Q: What is the target, and where does the binder sit?

A: It is a Bacteroidota protein annotated as a nuclear pore complex subunit, possibly just one domain of it. The site is mostly helical, with a hydrophobic patch bordered by lysines and an acidic stretch. All structures and outcomes here are computed, not measured.

Q: The target sequence is: MKELKIESTPRTPFLHFDPNTGRLEMKGRSTPDNALGFFKKLFEWLAEYKLYPNKETALHIQLEYFNTSSSKCLFDIFKTLIELNGEKSKVSVVWYYNGEDDDMKETGDDYKSMINLPFTMVNTAEE

The starting minibinder, 82 residues long, is: PPLSPEEEEEEEEEERRMEMRLIRRLLRLRKAVMKAAEEAIASGELTEEEEEEIEELLDLIWDIISPAWERYMRERRRRRRQ

A model of the two together, with the target as the first chain:
């Protein structure tokens, strides 16, 4: 299957989902007017990827900010990854946050506590 | 006597914590159902139709969790701006 690659806009993040390496990357800002419309291609891609996944899958999320409708879409992405995790693919999440951004850190901590996957928090602010 | 502003804020935090606890309990329920279904499939106890029905149930549970999470996030961010 083909990779999913979408360039960022002022309101939507960069996406690069590579099926051959299992590296799934989301970076930037997510404040779309229609979050479901933007994330539809991502969900369709994941549905196909799930049939023949890479043996290892790692989702890297480096969002500077996202609106609450995007946070719901992220939660739905995590649902899909939990279902994928198993014998066919070992799934993990890496959550990048700026240490000065209390909201993004708290959000990552909440997801980490709720999502039953290896979930690593990475502070990008460099101390 | 009426609640002070600090007491009102504490009650609101407790309500938000109770909502997060409900979300976590529903997530644990969903995980338990998934695990039980996997065991039944491994033992050959489920038909294909029963597996589909279980997936639909798991989705219904998620449909309760996901909007509750969105409400929680919205309220947390509203409070932070205050």
């Amino acid at each position: 299957m083909k990779e999913l690659k979408i360039e960022s806009t002022p309101r939507t993040p960069f996406l690069h989902f590579d099926p051959n390496t299992g590296r799934l990357e989301m970076k930037g800002r997510s404040t779309p007017d229609n979050a479901l419309g933007f994330f539809k291609k991502l969900f369709e891609w994941l549905a196909e990827y799930k049939l023949y996944p890479n043996k290892e899958t790692a989702l890297h999320i480096q969002l500077e900010y996202f609106n609450t409708s995007s946070s719901k879409c992220l939660f739905d992405i995590f649902k899909t990854l939990i279902e994928l995790n198993g014998e066919k693919s070992k799934v993990s999440v890496v959550w990048y946050y700026n240490g000065e951004d209390d909201d993004m850190k708290e959000t990552g901590d909440d997801y980490k506590s709720m999502i039953n996957l290896p979930f690593t928090m990475v502070n990008t602010a460099e101390e | 006597p009426p609640l002070s502003p600090e007491e009102e804020e504490e009650e609101e935090e407790e309500e938000r914590r109770m909502e997060m606890r409900l979300i976590r309990r529903l997530l644990r329920l969903r995980k338990a159902v998934m695990k039980a279904a996997e065991e039944a499939i491994a033992s050959g106890e489920l038909t294909e139709e029963e597996e589909e029905e279980i997936e639909e149930l798991l989705d219904l549970i998620w449909d309760i969790i996901s909007p509750a999470w969105e409400r929680y996030m919205r309220e947390r961010r509203r409070r932070r701006r205050q």

How do they fit together?

A: The binder uses two helices. Its Met20, Leu27, Trp62, Ile65 and Trp69 cover the patch around target Phe75 and Met114, while its Arg76, Arg77 and Arg80 meet the acidic stretch around target Asp103.

Q: Taking that as the running best, what does Arg76→Tyr + Arg77→Leu do to the binder?

A: The variant ranks far worse. Binder Arg76 forms salt bridges with target Asp103, Glu106 and Asp110, and Arg77 also pairs with that Asp103. Neutral replacements cannot keep those bridges, which may explain why no reliable binding arrangement emerges.

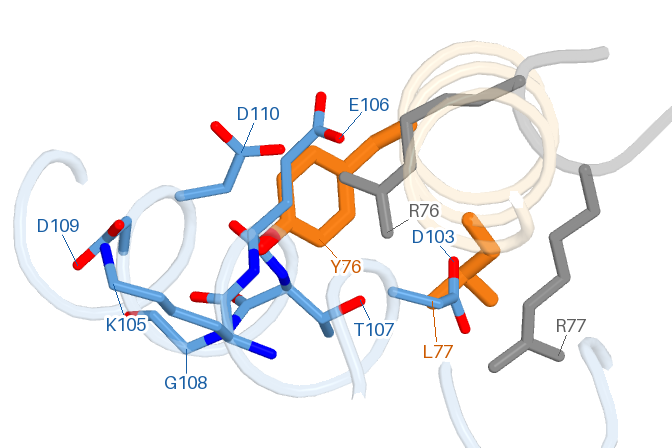
Arg76→Tyr + Arg77→Leu overlaid on the earlier pose near target Asp103, Glu106 and Asp110, with old side chains gray, new ones orange and target residues blue. In every panel, a dashed line is a polar contact in that particular model; a bond that most other predictions lack is treated as absent in the text.

Q: What about Arg30→Tyr + Glu50→Gln + Arg74→Glu?

A: Predicted affinity decreases sharply, and the binder's placement becomes uncertain. Binder Arg30 originally pairs with target Glu83, while the other two positions make little or no contact. Losing that bridge could matter, but the mutations cannot be separated.

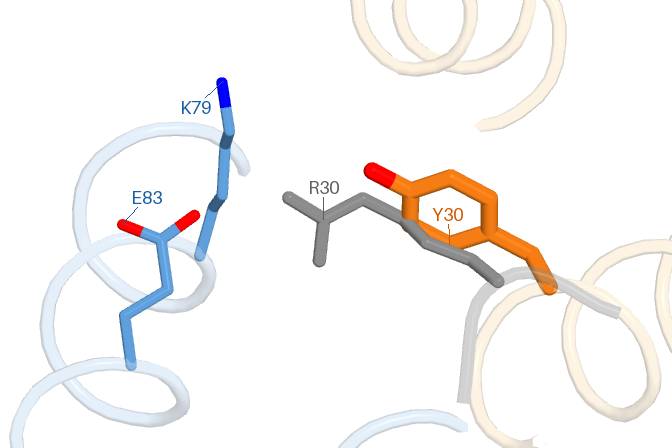
Arg30→Tyr overlaid on the earlier pose, beside target Lys79 and Glu83.

Q: And Arg30→Gln + Arg76→Asn?

A: This also ranks far worse, with no dependable pose. Both amides can form hydrogen bonds, but they probably lack the charge and reach to replace arginines facing target Glu83 and the acidic stretch.

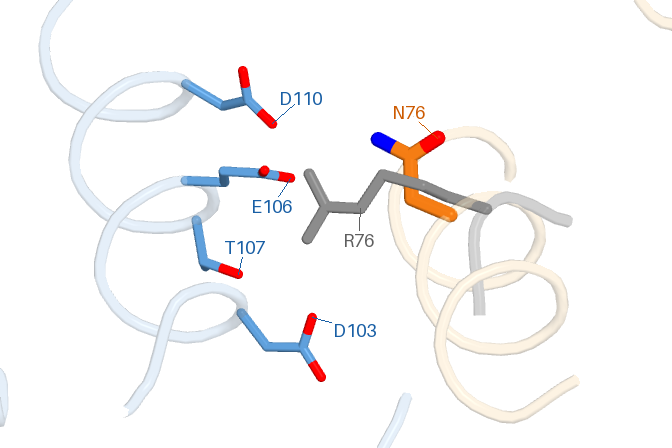
Arg76→Asn with target Asp103, Glu106, Thr107 and Asp110.

Q: How does Arg24→Ser + Arg74→Gln fare?

A: It is predicted to bind more weakly. Binder Arg24 pairs with target Asp110, hydrogen-bonds to Ser113 and rests on Met114, and the short serine keeps none of this. Binder Gln74 settles against target Thr68, apparently without making up the loss.

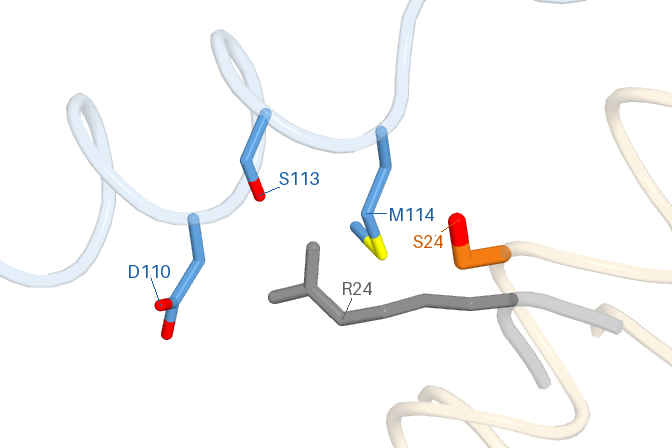
Arg24→Ser with target Asp110, Ser113 and Met114.

Q: What happens with Trp62→Arg + Arg77→Ala?

A: It ranks far worse, so the starting design remains the running best. Binder Trp62 lies against target Phe75 and Lys79 and hydrogen-bonds to Asp76, while binder Arg77 engages target Tyr65, Phe66 and Asp103. The variant cannot be placed reliably, plausibly because it gives up both an aromatic surface and a salt bridge.

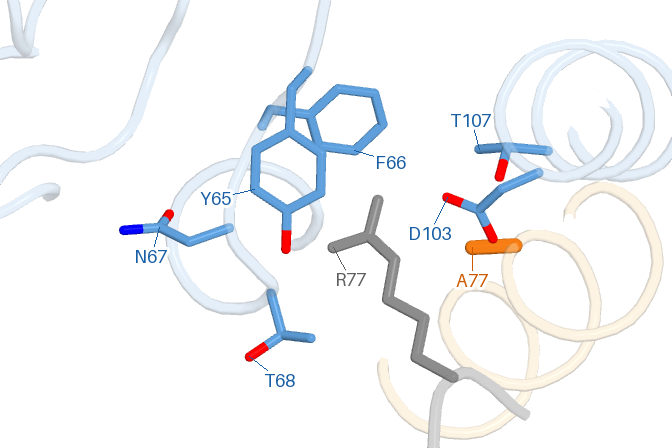
Arg77→Ala overlaid on the earlier pose, near target Tyr65, Phe66 and Asp103.

Q: And with Leu29→Ile + Met34→Arg + Pro67→Asp?

A: Predicted affinity increases, making this the running best. Binder Asp67 forms a salt bridge with target Lys72, where proline has no lasting contact. Binder Ile29 stays off the interface, and Arg34 only grazes target Glu83, which loses its bridge to binder Arg30. The new charge pair or the removal of a proline from a helix may help, though neither is isolated.

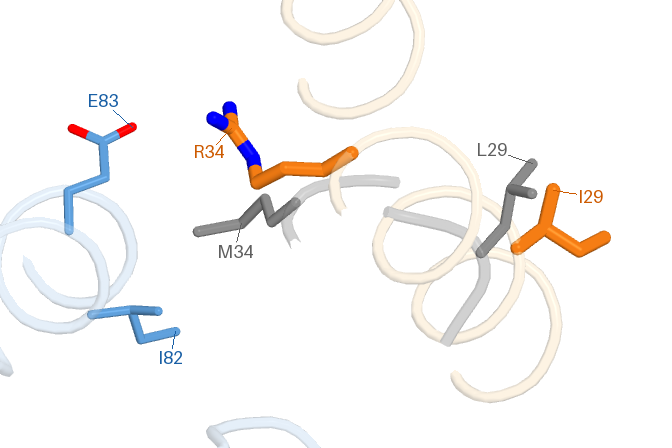
Leu29→Ile and Met34→Arg with target Ile82 and Glu83.

Q: From there, what does Ile23→Met + Arg30→Gln do?

A: The variant is predicted to bind much more weakly. Binder Ile23 only brushes target Met114, but Met23 lies against target Phe66, Asn67, Thr68 and Ser71. The binder has changed pose, so these contacts are no simple addition to the old interface.

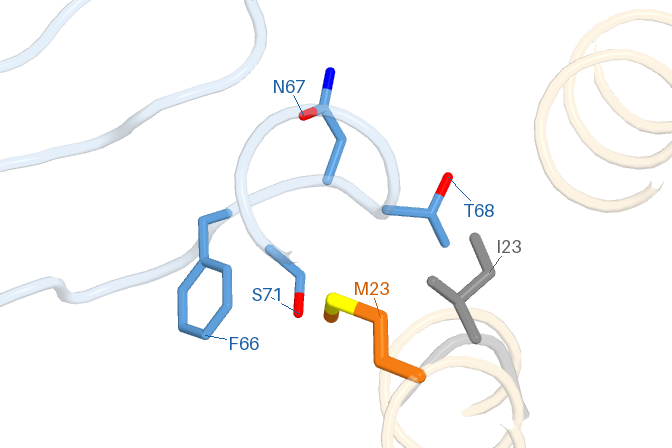
Ile23→Met near target Phe66, Asn67, Thr68 and Ser71, with the old binder overlaid on the new pose.

Q: How about Glu70→Asp + Arg77→Gln + Arg80→Tyr?

A: That ranks far worse. Binder Gln77 and Tyr80 make hydrogen bonds, but the arginines' salt bridges to target Asp103 and Glu106 disappear. The shorter binder Asp70 also draws back from target Thr68 and Lys72. Lost charge and reach may both contribute.

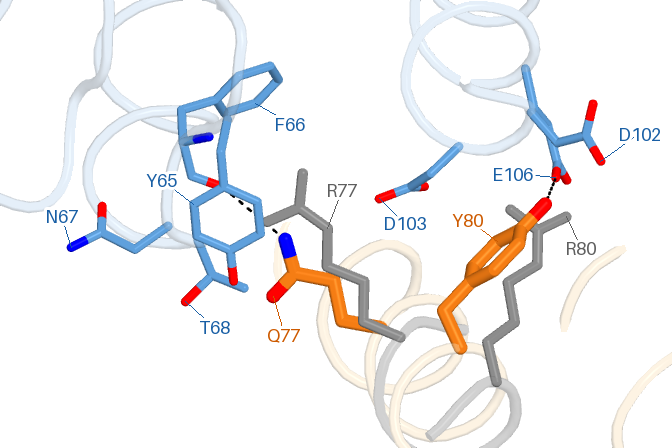
Arg77→Gln and Arg80→Tyr with target Phe66, Asp103 and Glu106.

Q: What comes of Ile23→Glu + Arg80→Glu?

A: Predicted affinity decreases greatly. The pose changes, bringing binder Glu23 against target Phe66 through Thr68, and binder Glu80 has no stable partner. Charge beside hydrophobic target Met114, or repulsion from the acidic stretch, could disfavor the original arrangement.

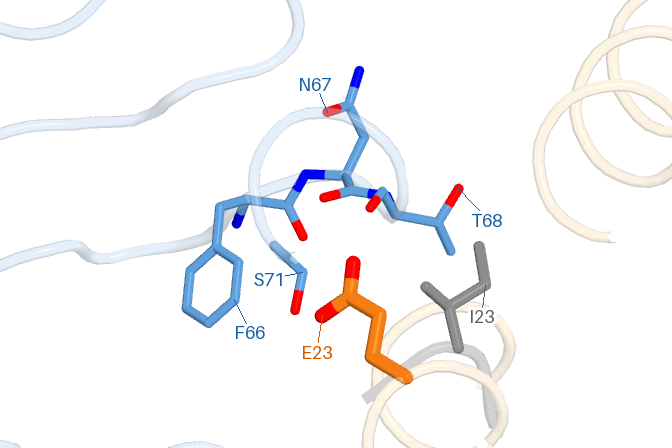
Ile23→Glu near target Phe66, Asn67, Thr68 and Ser71, with the old binder overlaid on the new pose.

Q: And Arg74→Gln + Arg77→His?

A: It ranks about the same and is not carried forward. Binder His77 gives up the bridge to target Asp103 but contacts target Asn67 and hydrogen-bonds to Thr68, which binder Gln74 also meets. The new contacts may offset the lost ones.

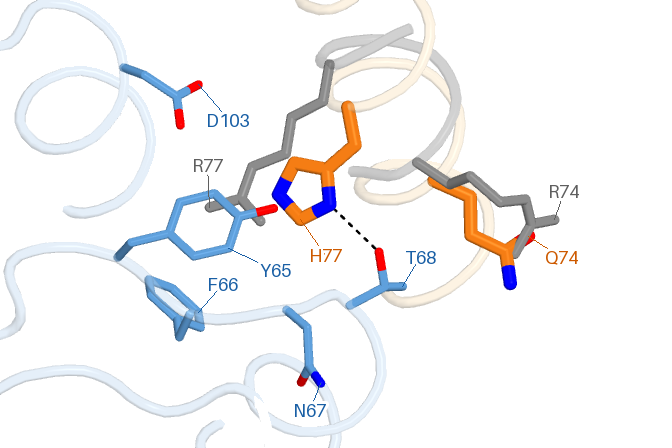
Arg74→Gln + Arg77→His with target Asn67, Thr68 and Asp103.

Q: What does Ser66→Pro + Arg74→Ser give?

A: Much weaker predicted binding. Binder position 66 keeps touching target Lys72 but loses Phe75, while binder Ser74 gains a hydrogen bond to target Thr68. These small shifts hardly explain the drop. Proline, lacking a backbone amide hydrogen, may disturb the helix at the heart of the interface.

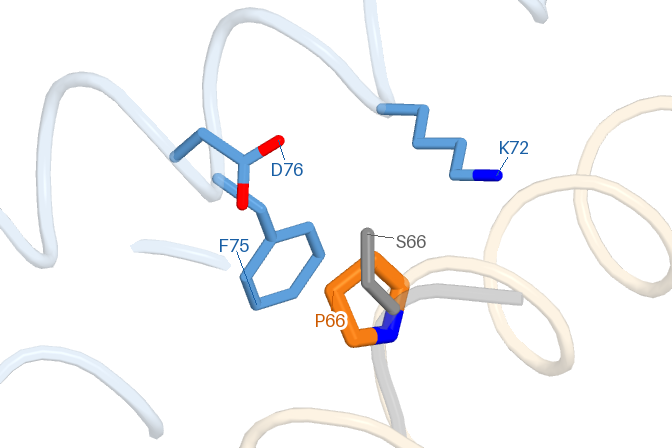
Ser66→Pro with target Lys72, Phe75 and Asp76.

Q: How does Asp67→Asn + Arg80→Ser compare?

A: Predicted affinity is essentially unchanged, and the running best stands. Binder Asn67 holds target Lys72 by a hydrogen bond instead of a salt bridge, while binder Ser80 loses the bridges to target Asp103 and Glu106. Neither original charge seems essential here.

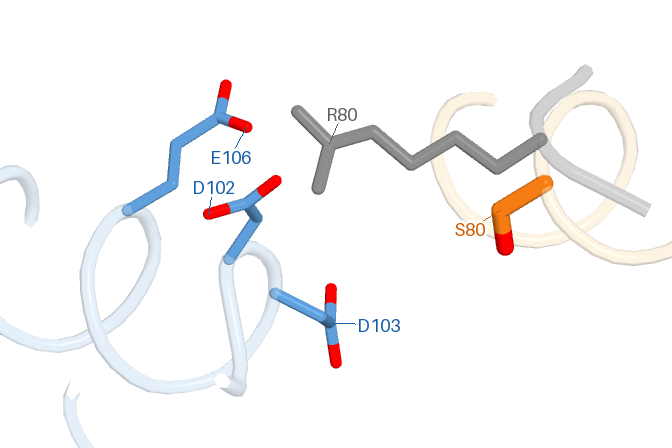
Arg80→Ser with target Asp102, Asp103 and Glu106.

Q: What about Glu55→Ser + Arg74→Glu?

A: This ranks better and becomes the running best. Binder Glu74 rests on target Thr68, which the arginine only skims, and binder Met73 joins it. Binder Trp69 gains a hydrogen bond to the backbone of target Ser71, while binder position 55 has no stable contact either way. The closer fit may help, and it suggests Arg74→Glu is not by itself behind the earlier drop alongside Arg30→Tyr + Glu50→Gln.

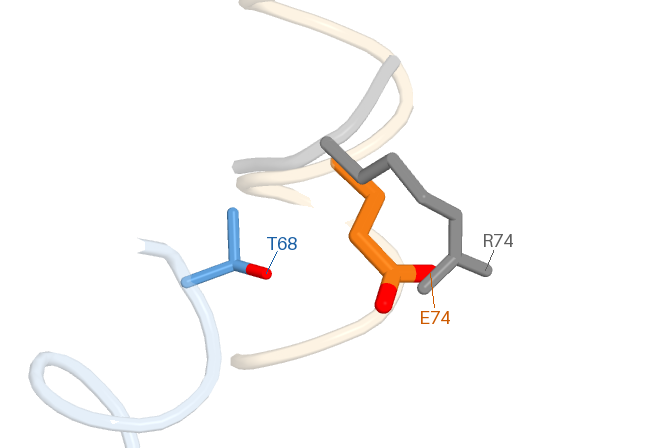
Arg74→Glu with target Thr68.

Q: Building on that, what does Glu45→Leu + Arg76→Lys do?

A: It is predicted to bind more tightly, and both mutations are kept. Binder Lys76 retains the bridge to target Asp110 and the hydrogen bond to Thr107, but lets go of Asp103 and Glu106. Binder Leu45 sits in a loop with no stable target contact. Elsewhere, binder Leu27 meets target Phe75 and binder Ser66 hydrogen-bonds to target Lys72, though the contacts do not clearly explain the gain.

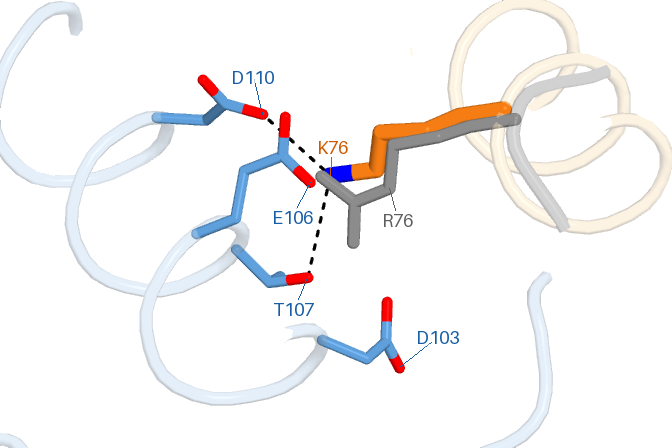
Arg76→Lys with target Asp103, Glu106, Thr107 and Asp110.

Q: And Trp62→His + Glu70→Thr + Met73→Asn?

A: The variant ranks far worse. Binder His62 keeps tryptophan's partners with a smaller ring, Thr70 loses target Lys72, and binder Asn73 no longer fits snugly against target Thr68 and Thr107. Thinner packing along the helix is a plausible cause.

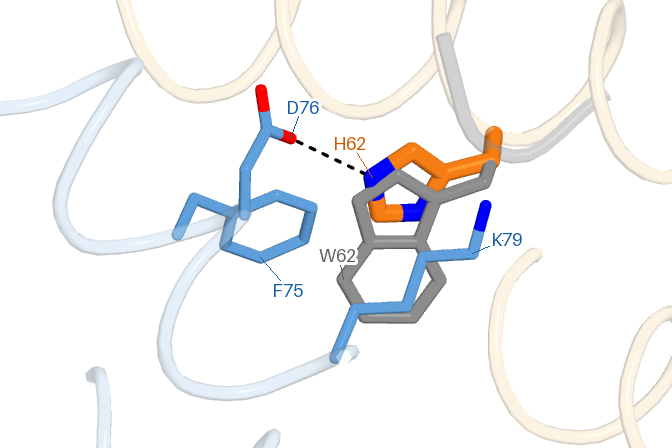
Trp62→His with target Phe75, Asp76 and Lys79.

Q: What happens with Met18→Arg + Arg28→Gly?

A: The ranking holds roughly level, so neither is kept. Neither binder position has a lasting target contact before or after. Binder Arg16 gains a salt bridge to target Asp110, without evident benefit.

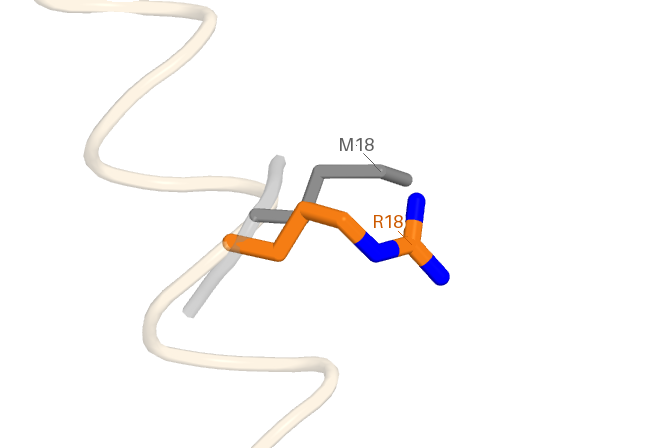
Met18→Arg, with no target residue near enough to draw.

Q: Which design is best overall?

A: The one carrying Leu29→Ile + Met34→Arg + Glu45→Leu + Glu55→Ser + Pro67→Asp + Arg74→Glu + Arg76→Lys. It ranks far better than the start, with a confidently predicted interface.

Its sequence is: PPLSPEEEEEEEEEERRMEMRLIRRLLRIRKAVRKAAEEAIASGLLTEEEEEEISELLDLIWDIISDAWERYMEEKRRRRRQ

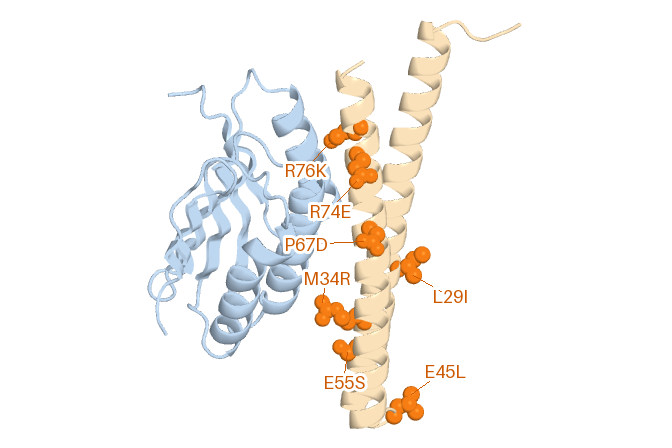
The final complex, with the target pale blue, the binder pale orange and side chains that differ from the start as orange spheres.

Q: So what does this target want from a binder?

A: The predictions favor large hydrophobic side chains over target Phe75, Tyr111 and Met114: binder Trp62 and Trp69, supported by Met20, Leu27 and Ile65, with Met73 nearby on target Thr107. Around that core, they favor Lys or Arg at binder position 76 facing the acidic stretch, Arg or His at 77, and keeping Arg24 and Arg30. Asp or Asn at binder position 67 suits target Lys72, and binder Glu70 and Glu74 fit against target Thr68. Binder position 80 appears able to take serine.

Because the mutations come in groups, each preference is an inference. On that basis, the predictions argue against a neutral residue at binder position 76, proline at 66, Met or Glu at 23, and shrinking 62, 70 and 73 together.